Interviewer: This site mixes charged side chains with hydrophobic patches and exposed loop backbone. How does a nanobody cover it without stranding polar groups away from water?

Designer: It has to match both shape and charge. The target is a 4Fe-4S ferredoxin-type domain-containing protein from Eubacteriales. The structures and binding effects here are model predictions, so experiments might show something different.

Interviewer: The target sequence is MKNDFRGNCVYCGHCQPCPSEIDIATVNKYMDIARLTPEHVPPSIKSHYQNLLHRGDECIGCRSCEKRCPFGVPVIENMAEASRVFGMGGNKASAE

The starting nanobody is EVQLVESGGGLVQAGGSLRLSCVASGIIYYRTPHAWYRQPPGNERDWVATIRGGKIYYADSVKGRFTVSRDNAKNTLYLQMNSLEPEDTATYYCWDFYNNIWGQGTLVTVSS

The two are predicted to dock like this:
Amino acid sequence: MKNDFRGNCVYCGHCQPCPSEIDIATVNKYMDIARLTPEHVPPSIKSHYQNLLHRGDECIGCRSCEKRCPFGVPVIENMAEASRVFGMGGNKASAE
Amino acid sequence: EVQLVESGGGLVQAGGSLRLSCVASGIIYYRTPHAWYRQPPGNERDWVATIRGGKIYYADSVKGRFTVSRDNAKNTLYLQMNSLEPEDTATYYCWDFYNNIWGQGTLVTVSS
């Protein structure tokens, strides 16, 4: 059972602060849900993601979150994957 | 498929300057982050600077000395490094956030 939490977010928040103010735990949670049904990600989860104040594509790659995470979560990779799965923020979502 | 190739590394004296290039092949989403990282000998790869949608961010250790720019027509990201110090010695890597793709790296050695 060693490293059962390695790479897996437990939503503890120790990764904060993020310079882009991304709610990393919430994005990781939406990614965990999306991975349960990768063929058809629930539209409600996509909508929740797009309503976040700061989304995964606002990550600048500074690695401060990964340096703080005791579980080795690949946060930057998760932010990139969220951007691919849920879409990039900004003008492609209805701006109004 | 996106591929990144860094170039421009070499040996330079402390106080000198060097410009690195990162040429991308494939489709690049310039609204998403593109970054420079460096790995000093015997140390972990660490963040240097990021450009995202026209905004540029720098690590404190390089702010004021390094400048990022991009030529979209050439699909090329640049890192202008001025006032180089021996602590800047590292292999420098280019990174594409969206595809999570790294280049092979280019070695910069700063001698005192």
């Amino acid at each position: 059972m060693k490293n059962d939490f390695r790479g897996n977010c437990v939503y503890c928040g120790h990764c904060q602060p993020c310079p882009s103010e991304i709610d990393i735990a919430t994005v990781n949670k939406y990614m965990d849900i999306a991975r349960l049904t990768p063929e058809h990600v629930p539209p409600s989860i996509k909508s929740h993601y797009q309503n976040l104040l700061h989304r995964g594509d606002e990550c600048i790659g500074c690695r401060s979150c990964e340096k703080r995470c005791p579980f080795g979560v690949p946060v930057i990779e998760n932010m990139a994957e969220a951007s691919r799965v849920f879409g990039m923020g900004g003008n492609k979502a209805s701006a109004e | 498929e996106v591929q990144l190739v860094e170039s421009g590394g070499g040996l330079v004296q402390a106080g000198g300057s060097l410009r690195l290039s990162c040429v991308a092949s494939g489709i690049i989403y310039y609204r998403t982050p593109h970054a420079w990282y460096r790995q000093p000998p015997g140390n972990e790869r660490d963040w240097v600077a990021t450009i995202r949608g026209g905004k540029i961010y720098y690590a404190d250790s390089v702010k004021g000395r390094f400048t990022v720019s991009r030529d979209n027509a050439k699909n090329t990201l640049y890192l202008q490094m001025n006032s180089l110090e021996p602590e800047d010695t590292a292999t420098y890597y280019c990174w594409d956030f969206y595809n999570n793709i790294w280049g092979q790296g280019t070695l910069v050695t700063v001698s005192s």

Numbering runs sequentially along each chain, without an antibody scheme. The first step combines binder mutations G53R, Y98L and N99Y. G53 in CDR2 has no steady contact. In CDR3, Y98 lies against target S83, R84 and M88, while N99 grazes R84.

Designer: Predicted affinity increases, making this the current lead. R53 forms salt bridges with target D57 and E96, L98 keeps the tyrosine's contacts, and Y99 rests on R84. Charge pairing and extra packing plausibly help, though their shares are unknown.

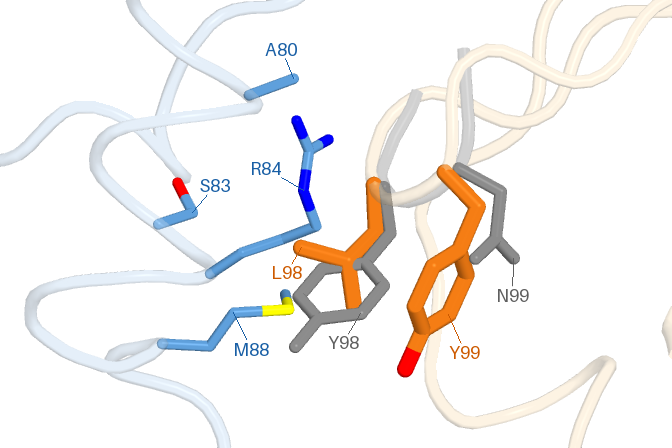
Y98L and N99Y beside target S83, R84 and M88, with old side chains gray, new ones orange and target residues blue. Throughout, dashed lines are the polar contacts of just the one model drawn; a bond that most other predictions lack is treated as absent in the text.

Interviewer: What about Y57T, F97W and L98G? Y57 in CDR2 touches target I60, F97 in CDR3 nestles among D57, C59, I76, M79 and A80, and L98 covers S83, R84 and M88.

Designer: Predicted affinity is far lower, and no reliable pose emerges. Tryptophan may crowd the pocket while the smaller residues give up packing, but these effects can't be separated.

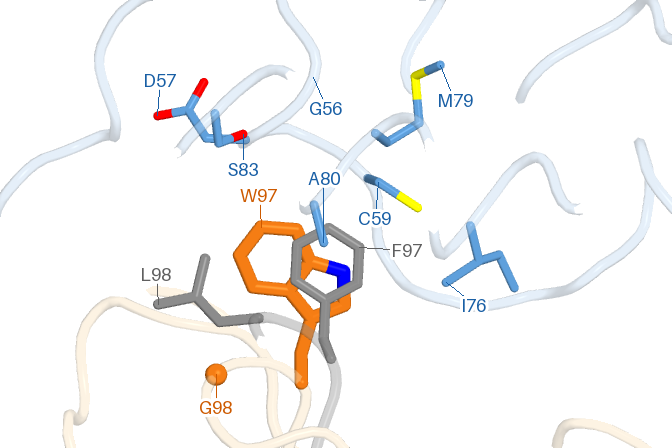
F97W and L98G near target I76, M79 and S83.

Interviewer: Returning to the current lead, what do Y57F, F97S and Y99F do? The old residues contact target I60, that pocket and R84, respectively.

Designer: They are predicted to impair binding. The binder shifts, and although F57 still meets I60, S97 only brushes A80 and F99 only brushes R84. Serine probably leaves the largely hydrophobic pocket unfilled.

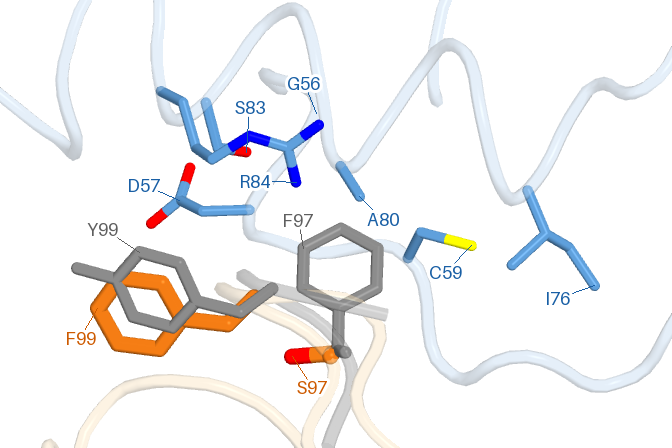
F97S and Y99F near target A80 and R84.

Interviewer: And R53Y with F97L, replacing the partner of target D57 and E96 along with the pocket's ring?

Designer: Predicted affinity decreases. Y53 lies against target K92 without those salt bridges, and L97 touches I60 instead of the pocket. Either loss could matter.

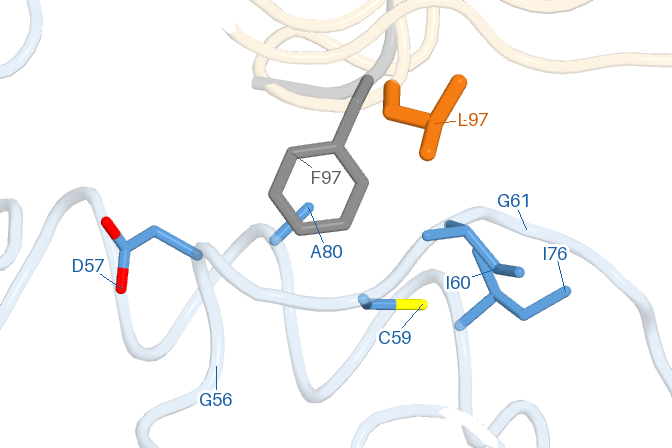
F97L near target C59, I60 and I76.

Interviewer: Take F97A and L98I, at the pocket and the neighboring target patch of S83, R84 and M88.

Designer: Predicted affinity is lower. In a shifted pose, A97 scarcely reaches A80, and I98 retains only the backbone hydrogen bond to R84. Reduced packing is the likely cost.

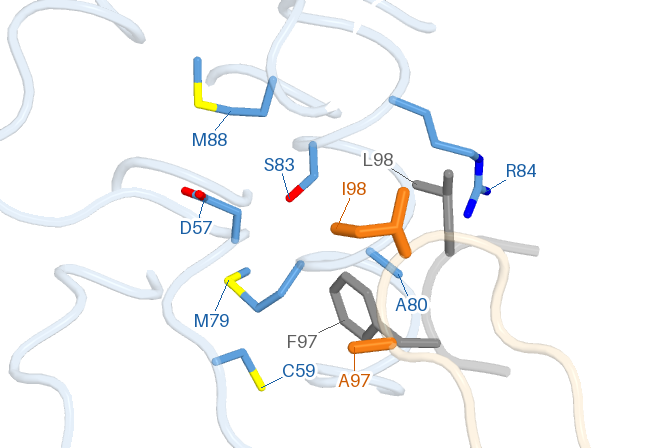
F97A and L98I near target A80, R84 and M88.

Interviewer: T50 in CDR2 touches target I60 and hydrogen bonds to its backbone. What happens with T50V alone?

Designer: Predicted affinity decreases sharply, with no dependable pose. Valine is about the same size but has a methyl in place of the hydroxyl, which suggests the hydrogen bond is important.

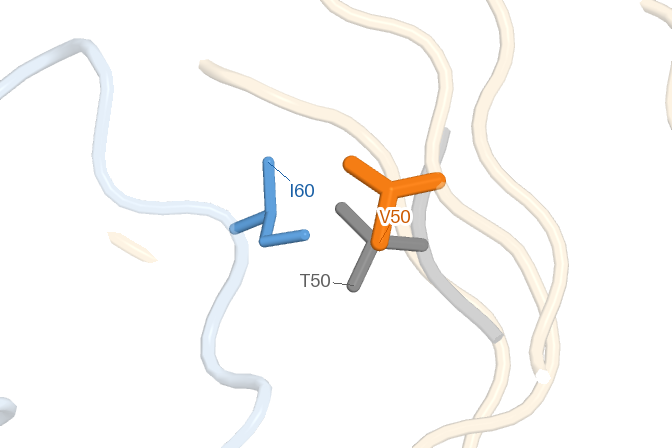
T50V beside target I60.

Interviewer: How about R53K with L98E? R53 pairs with target D57 and E96, and L98 sits on S83, R84 and M88.

Designer: The pair is predicted to impair binding. K53 merely skims D57 and G89, while E98 skims R84 and K92. Lysine keeps the charge without keeping the salt bridges here, and glutamate may be too polar to replace leucine's packing.

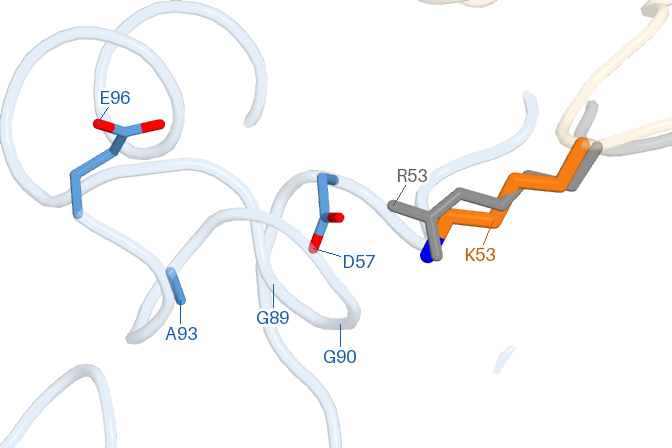
R53K near target D57, G89 and E96.

Interviewer: Consider R31T, G54S and L98Y. R31 in CDR1 grazes target M88, G54 in CDR2 has no stable partner, and L98 covers the S83, R84 and M88 patch.

Designer: Predicted affinity is lower. T31 and S54 make no lasting contact, and Y98 holds R84 and M88 but not S83. Binder R53 also loses its salt bridge to target D57, so the cause may be indirect.

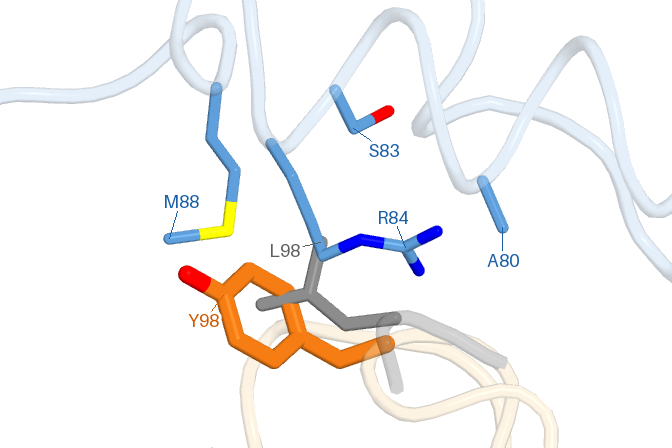
L98Y near target S83, R84 and M88.

Interviewer: What does T50I do, where threonine hydrogen bonds to the backbone of target I60?

Designer: It is predicted to impair binding severely, leaving no trustworthy pose. Like valine, isoleucine lacks the hydroxyl, and more hydrophobic surface apparently cannot compensate.

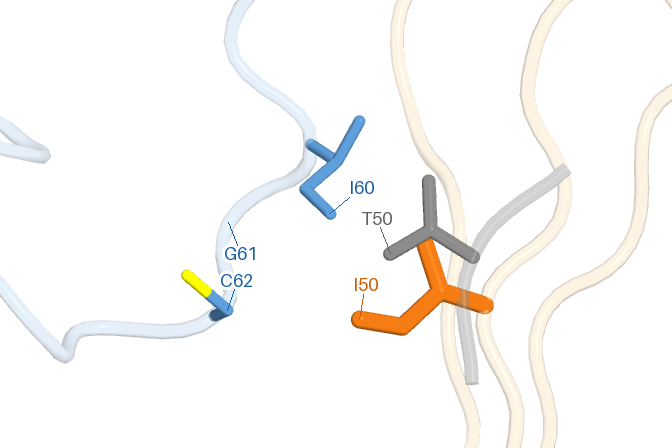
T50I beside target I60, G61 and C62.

Interviewer: And R31L with L98D? Both old residues touch target M88, R31 only lightly, and L98 also meets S83 and R84.

Designer: Predicted affinity decreases. L31 finds no steady partner. D98 touches M88 and forms a salt bridge with target K92, but the pose moves and binder F97 loses target I76. The new charge pair seems not to repay the lost packing.

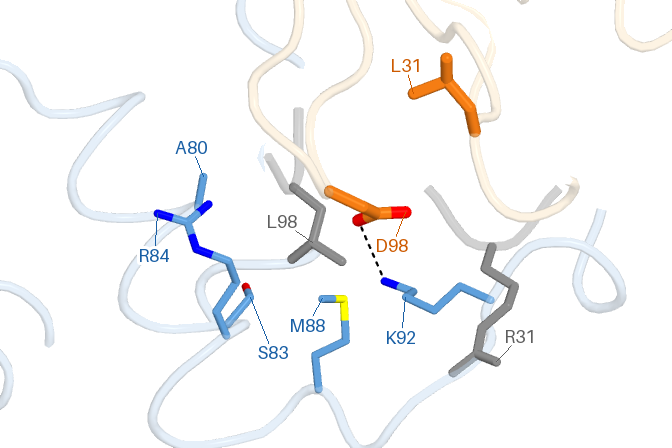
R31L and L98D near target M88 and K92.

Interviewer: P33 in CDR1 rests on target M88, which L98 also covers. What follows from P33R and L98A?

Designer: Together they are predicted to impair binding. R33 hydrogen bonds to the backbone of target G56, D57 and C59, but A98 loses contact. The binder shifts and F97 slips from I76 and M79, perhaps displaced by the long arginine.

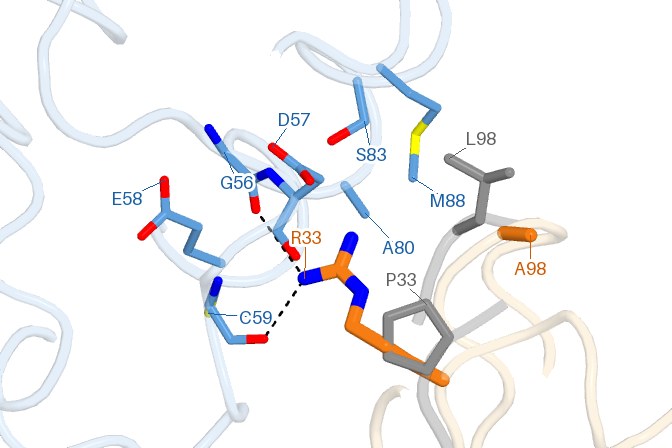
P33R and L98A near target D57, C59 and M88.

Interviewer: Now Y57R, W95Y and Y99H. Y57 touches target I60, W95 in CDR3 lies on G61 and I76, and Y99 on R84.

Designer: Predicted affinity is much lower, and the pose is unresolved. Three aromatic contacts change at once, so lost packing is plausible, but no single mutation can be blamed.

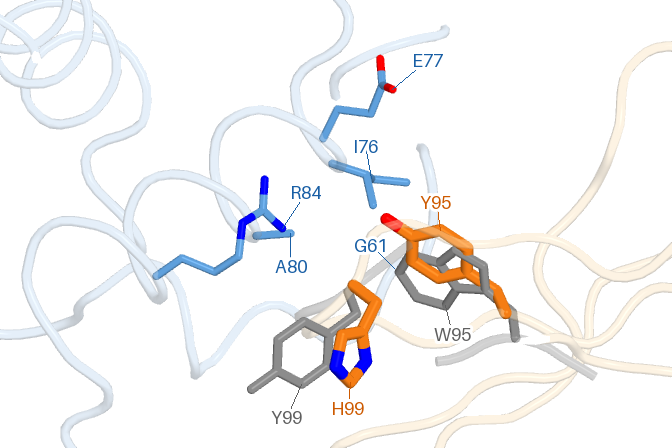
W95Y and Y99H near target G61, I76 and R84.

Interviewer: What if F97L and L98Y exchange aromatic and aliphatic character between the pocket and the target's S83, R84 and M88 patch?

Designer: Predicted affinity decreases. Y98 covers the patch, but its backbone hydrogen bond to R84 is gone, and L97 meets I60 in a shifted pose. A ring next door seems no substitute for one in the pocket.

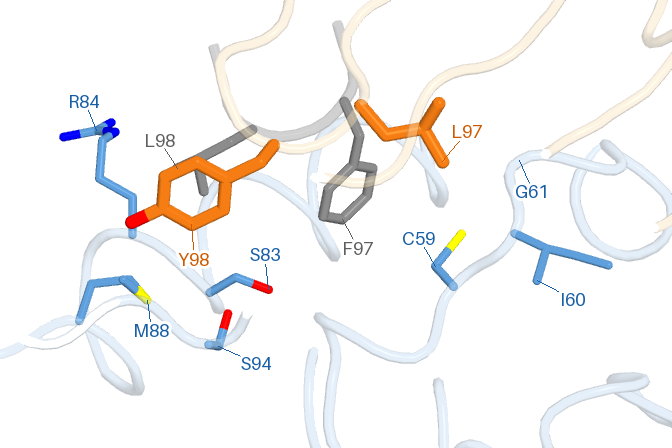
F97L and L98Y near target I60, R84 and M88.

Interviewer: Take R52S, R53K and F97Y. Both CDR2 arginines pair with target D57. R52 also bonds to its backbone and touches E58, R53 reaches E96, and F97 occupies the pocket.

Designer: Predicted affinity is far lower. S52 loses contact, while K53 keeps only the D57 salt bridge. Y97 stays in the pocket and hydrogen bonds to the backbone of G56, M79 and A80. Losing R52 or burying a hydroxyl could be costly, but neither is isolated.

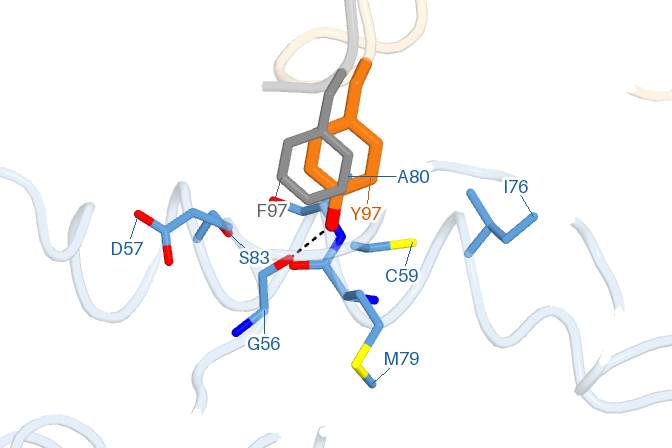
F97Y among target G56, M79 and A80.

Interviewer: And F97L by itself, where the ring touches target D57, C59, I76, M79 and A80?

Designer: That mutation alone is predicted to impair binding. L97 trades those contacts for I60 and G61. Hydrophobicity seems insufficient without the ring's reach and flat shape.

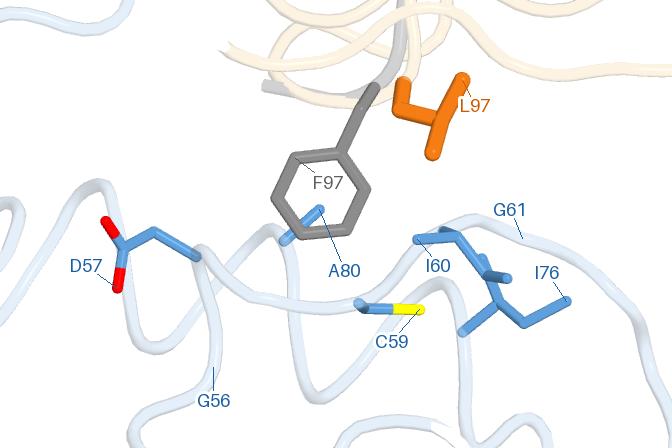
F97L near target I60, G61 and I76.

Interviewer: In CDR1, neither I27 nor T32 has a steady contact in the current lead. What do I27N and T32Y do?

Designer: Predicted affinity is higher, and this becomes the current lead. Y32 lies on target D57 and hydrogen bonds to the backbone of G87, while N27 has no stable contact. Binder Y29 regains the contact with target M88 that it had at the start, though R53 loses D57. The longer reach of Y32 is the likelier explanation, but the mutations come together.

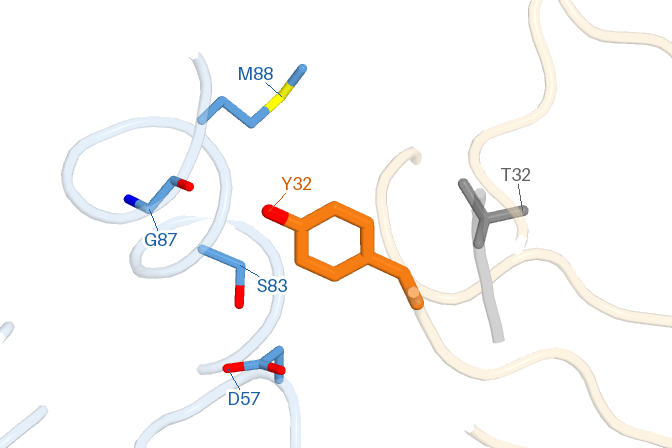
T32Y near target D57, G87 and M88.

Interviewer: From there, what about Y29I, at the CDR1 residue resting on target M88?

Designer: Predicted affinity decreases. I29 makes no steady contact, probably because it is too short to reach the methionine.

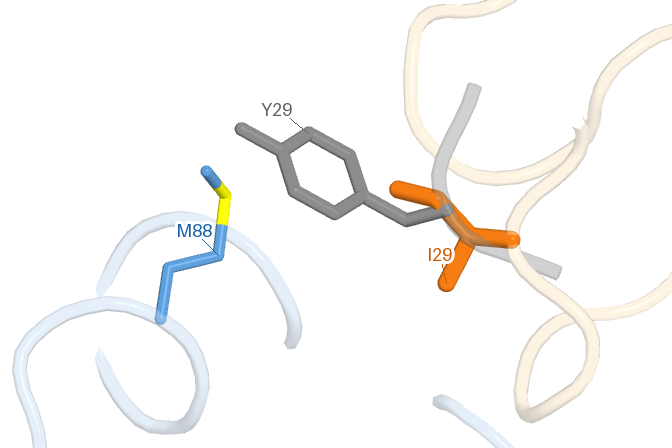
Y29I beside target M88.

Interviewer: And P33A? In the current lead, the proline only grazes target D57 and C59.

Designer: It is predicted to improve binding, so it is carried forward. A33 settles against target I60, although Y29 loses M88 and Y32 loses its bond to G87. Removing proline's constraint may let the loop fit better, but the contacts alone don't explain the gain.

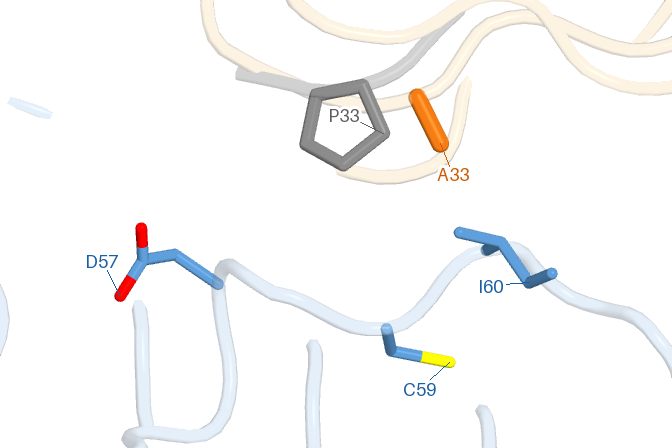
P33A near target D57, C59 and I60.

Interviewer: Which design is best overall?

Designer: That one, carrying I27N, T32Y, P33A, G53R, Y98L and N99Y. Its predicted affinity is far higher than the start's, and the interface is modelled with confidence.

Its sequence is EVQLVESGGGLVQAGGSLRLSCVASGNIYYRYAHAWYRQPPGNERDWVATIRRGKIYYADSVKGRFTVSRDNAKNTLYLQMNSLEPEDTATYYCWDFLYNIWGQGTLVTVSS

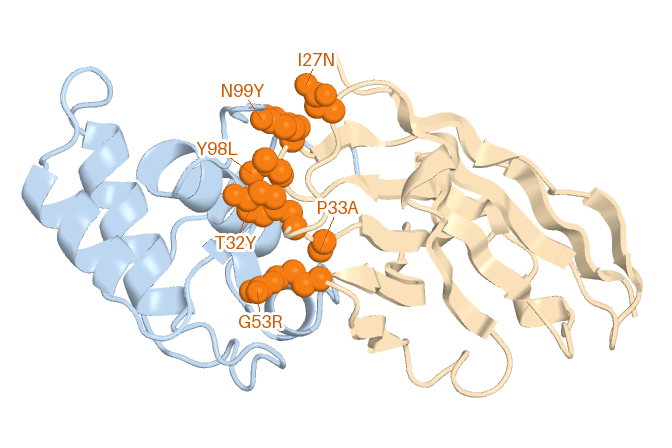
The final complex, with the target pale blue, the binder pale orange and side chains changed from the start as orange spheres.

Interviewer: So what does this target want from a binder?

Designer: The predictions favor a small hydroxyl-bearing side chain at binder position 50 for the target's I60 backbone, and phenylalanine at 97 for the pocket around I76, M79 and A80. Single mutations support both, and also favor alanine over proline at 33.

Other preferences are less certain. Binder aromatics W47, Y57 and W95 cover the target's I60 to C62 loop and I76, while Y37 bonds to the G61 backbone. Framework acids E44 and D46 pair with target R63 and K67, though they are never varied. Binder R52 and Y32 engage target D57, and L98 and Y99 cover R84.

The predictions argue against replacing the hydroxyl at 50 with hydrocarbon or shrinking the ring at 97. More tentatively, they disfavor tiny or acidic residues at 98, and new polar contacts that come at the expense of established packing.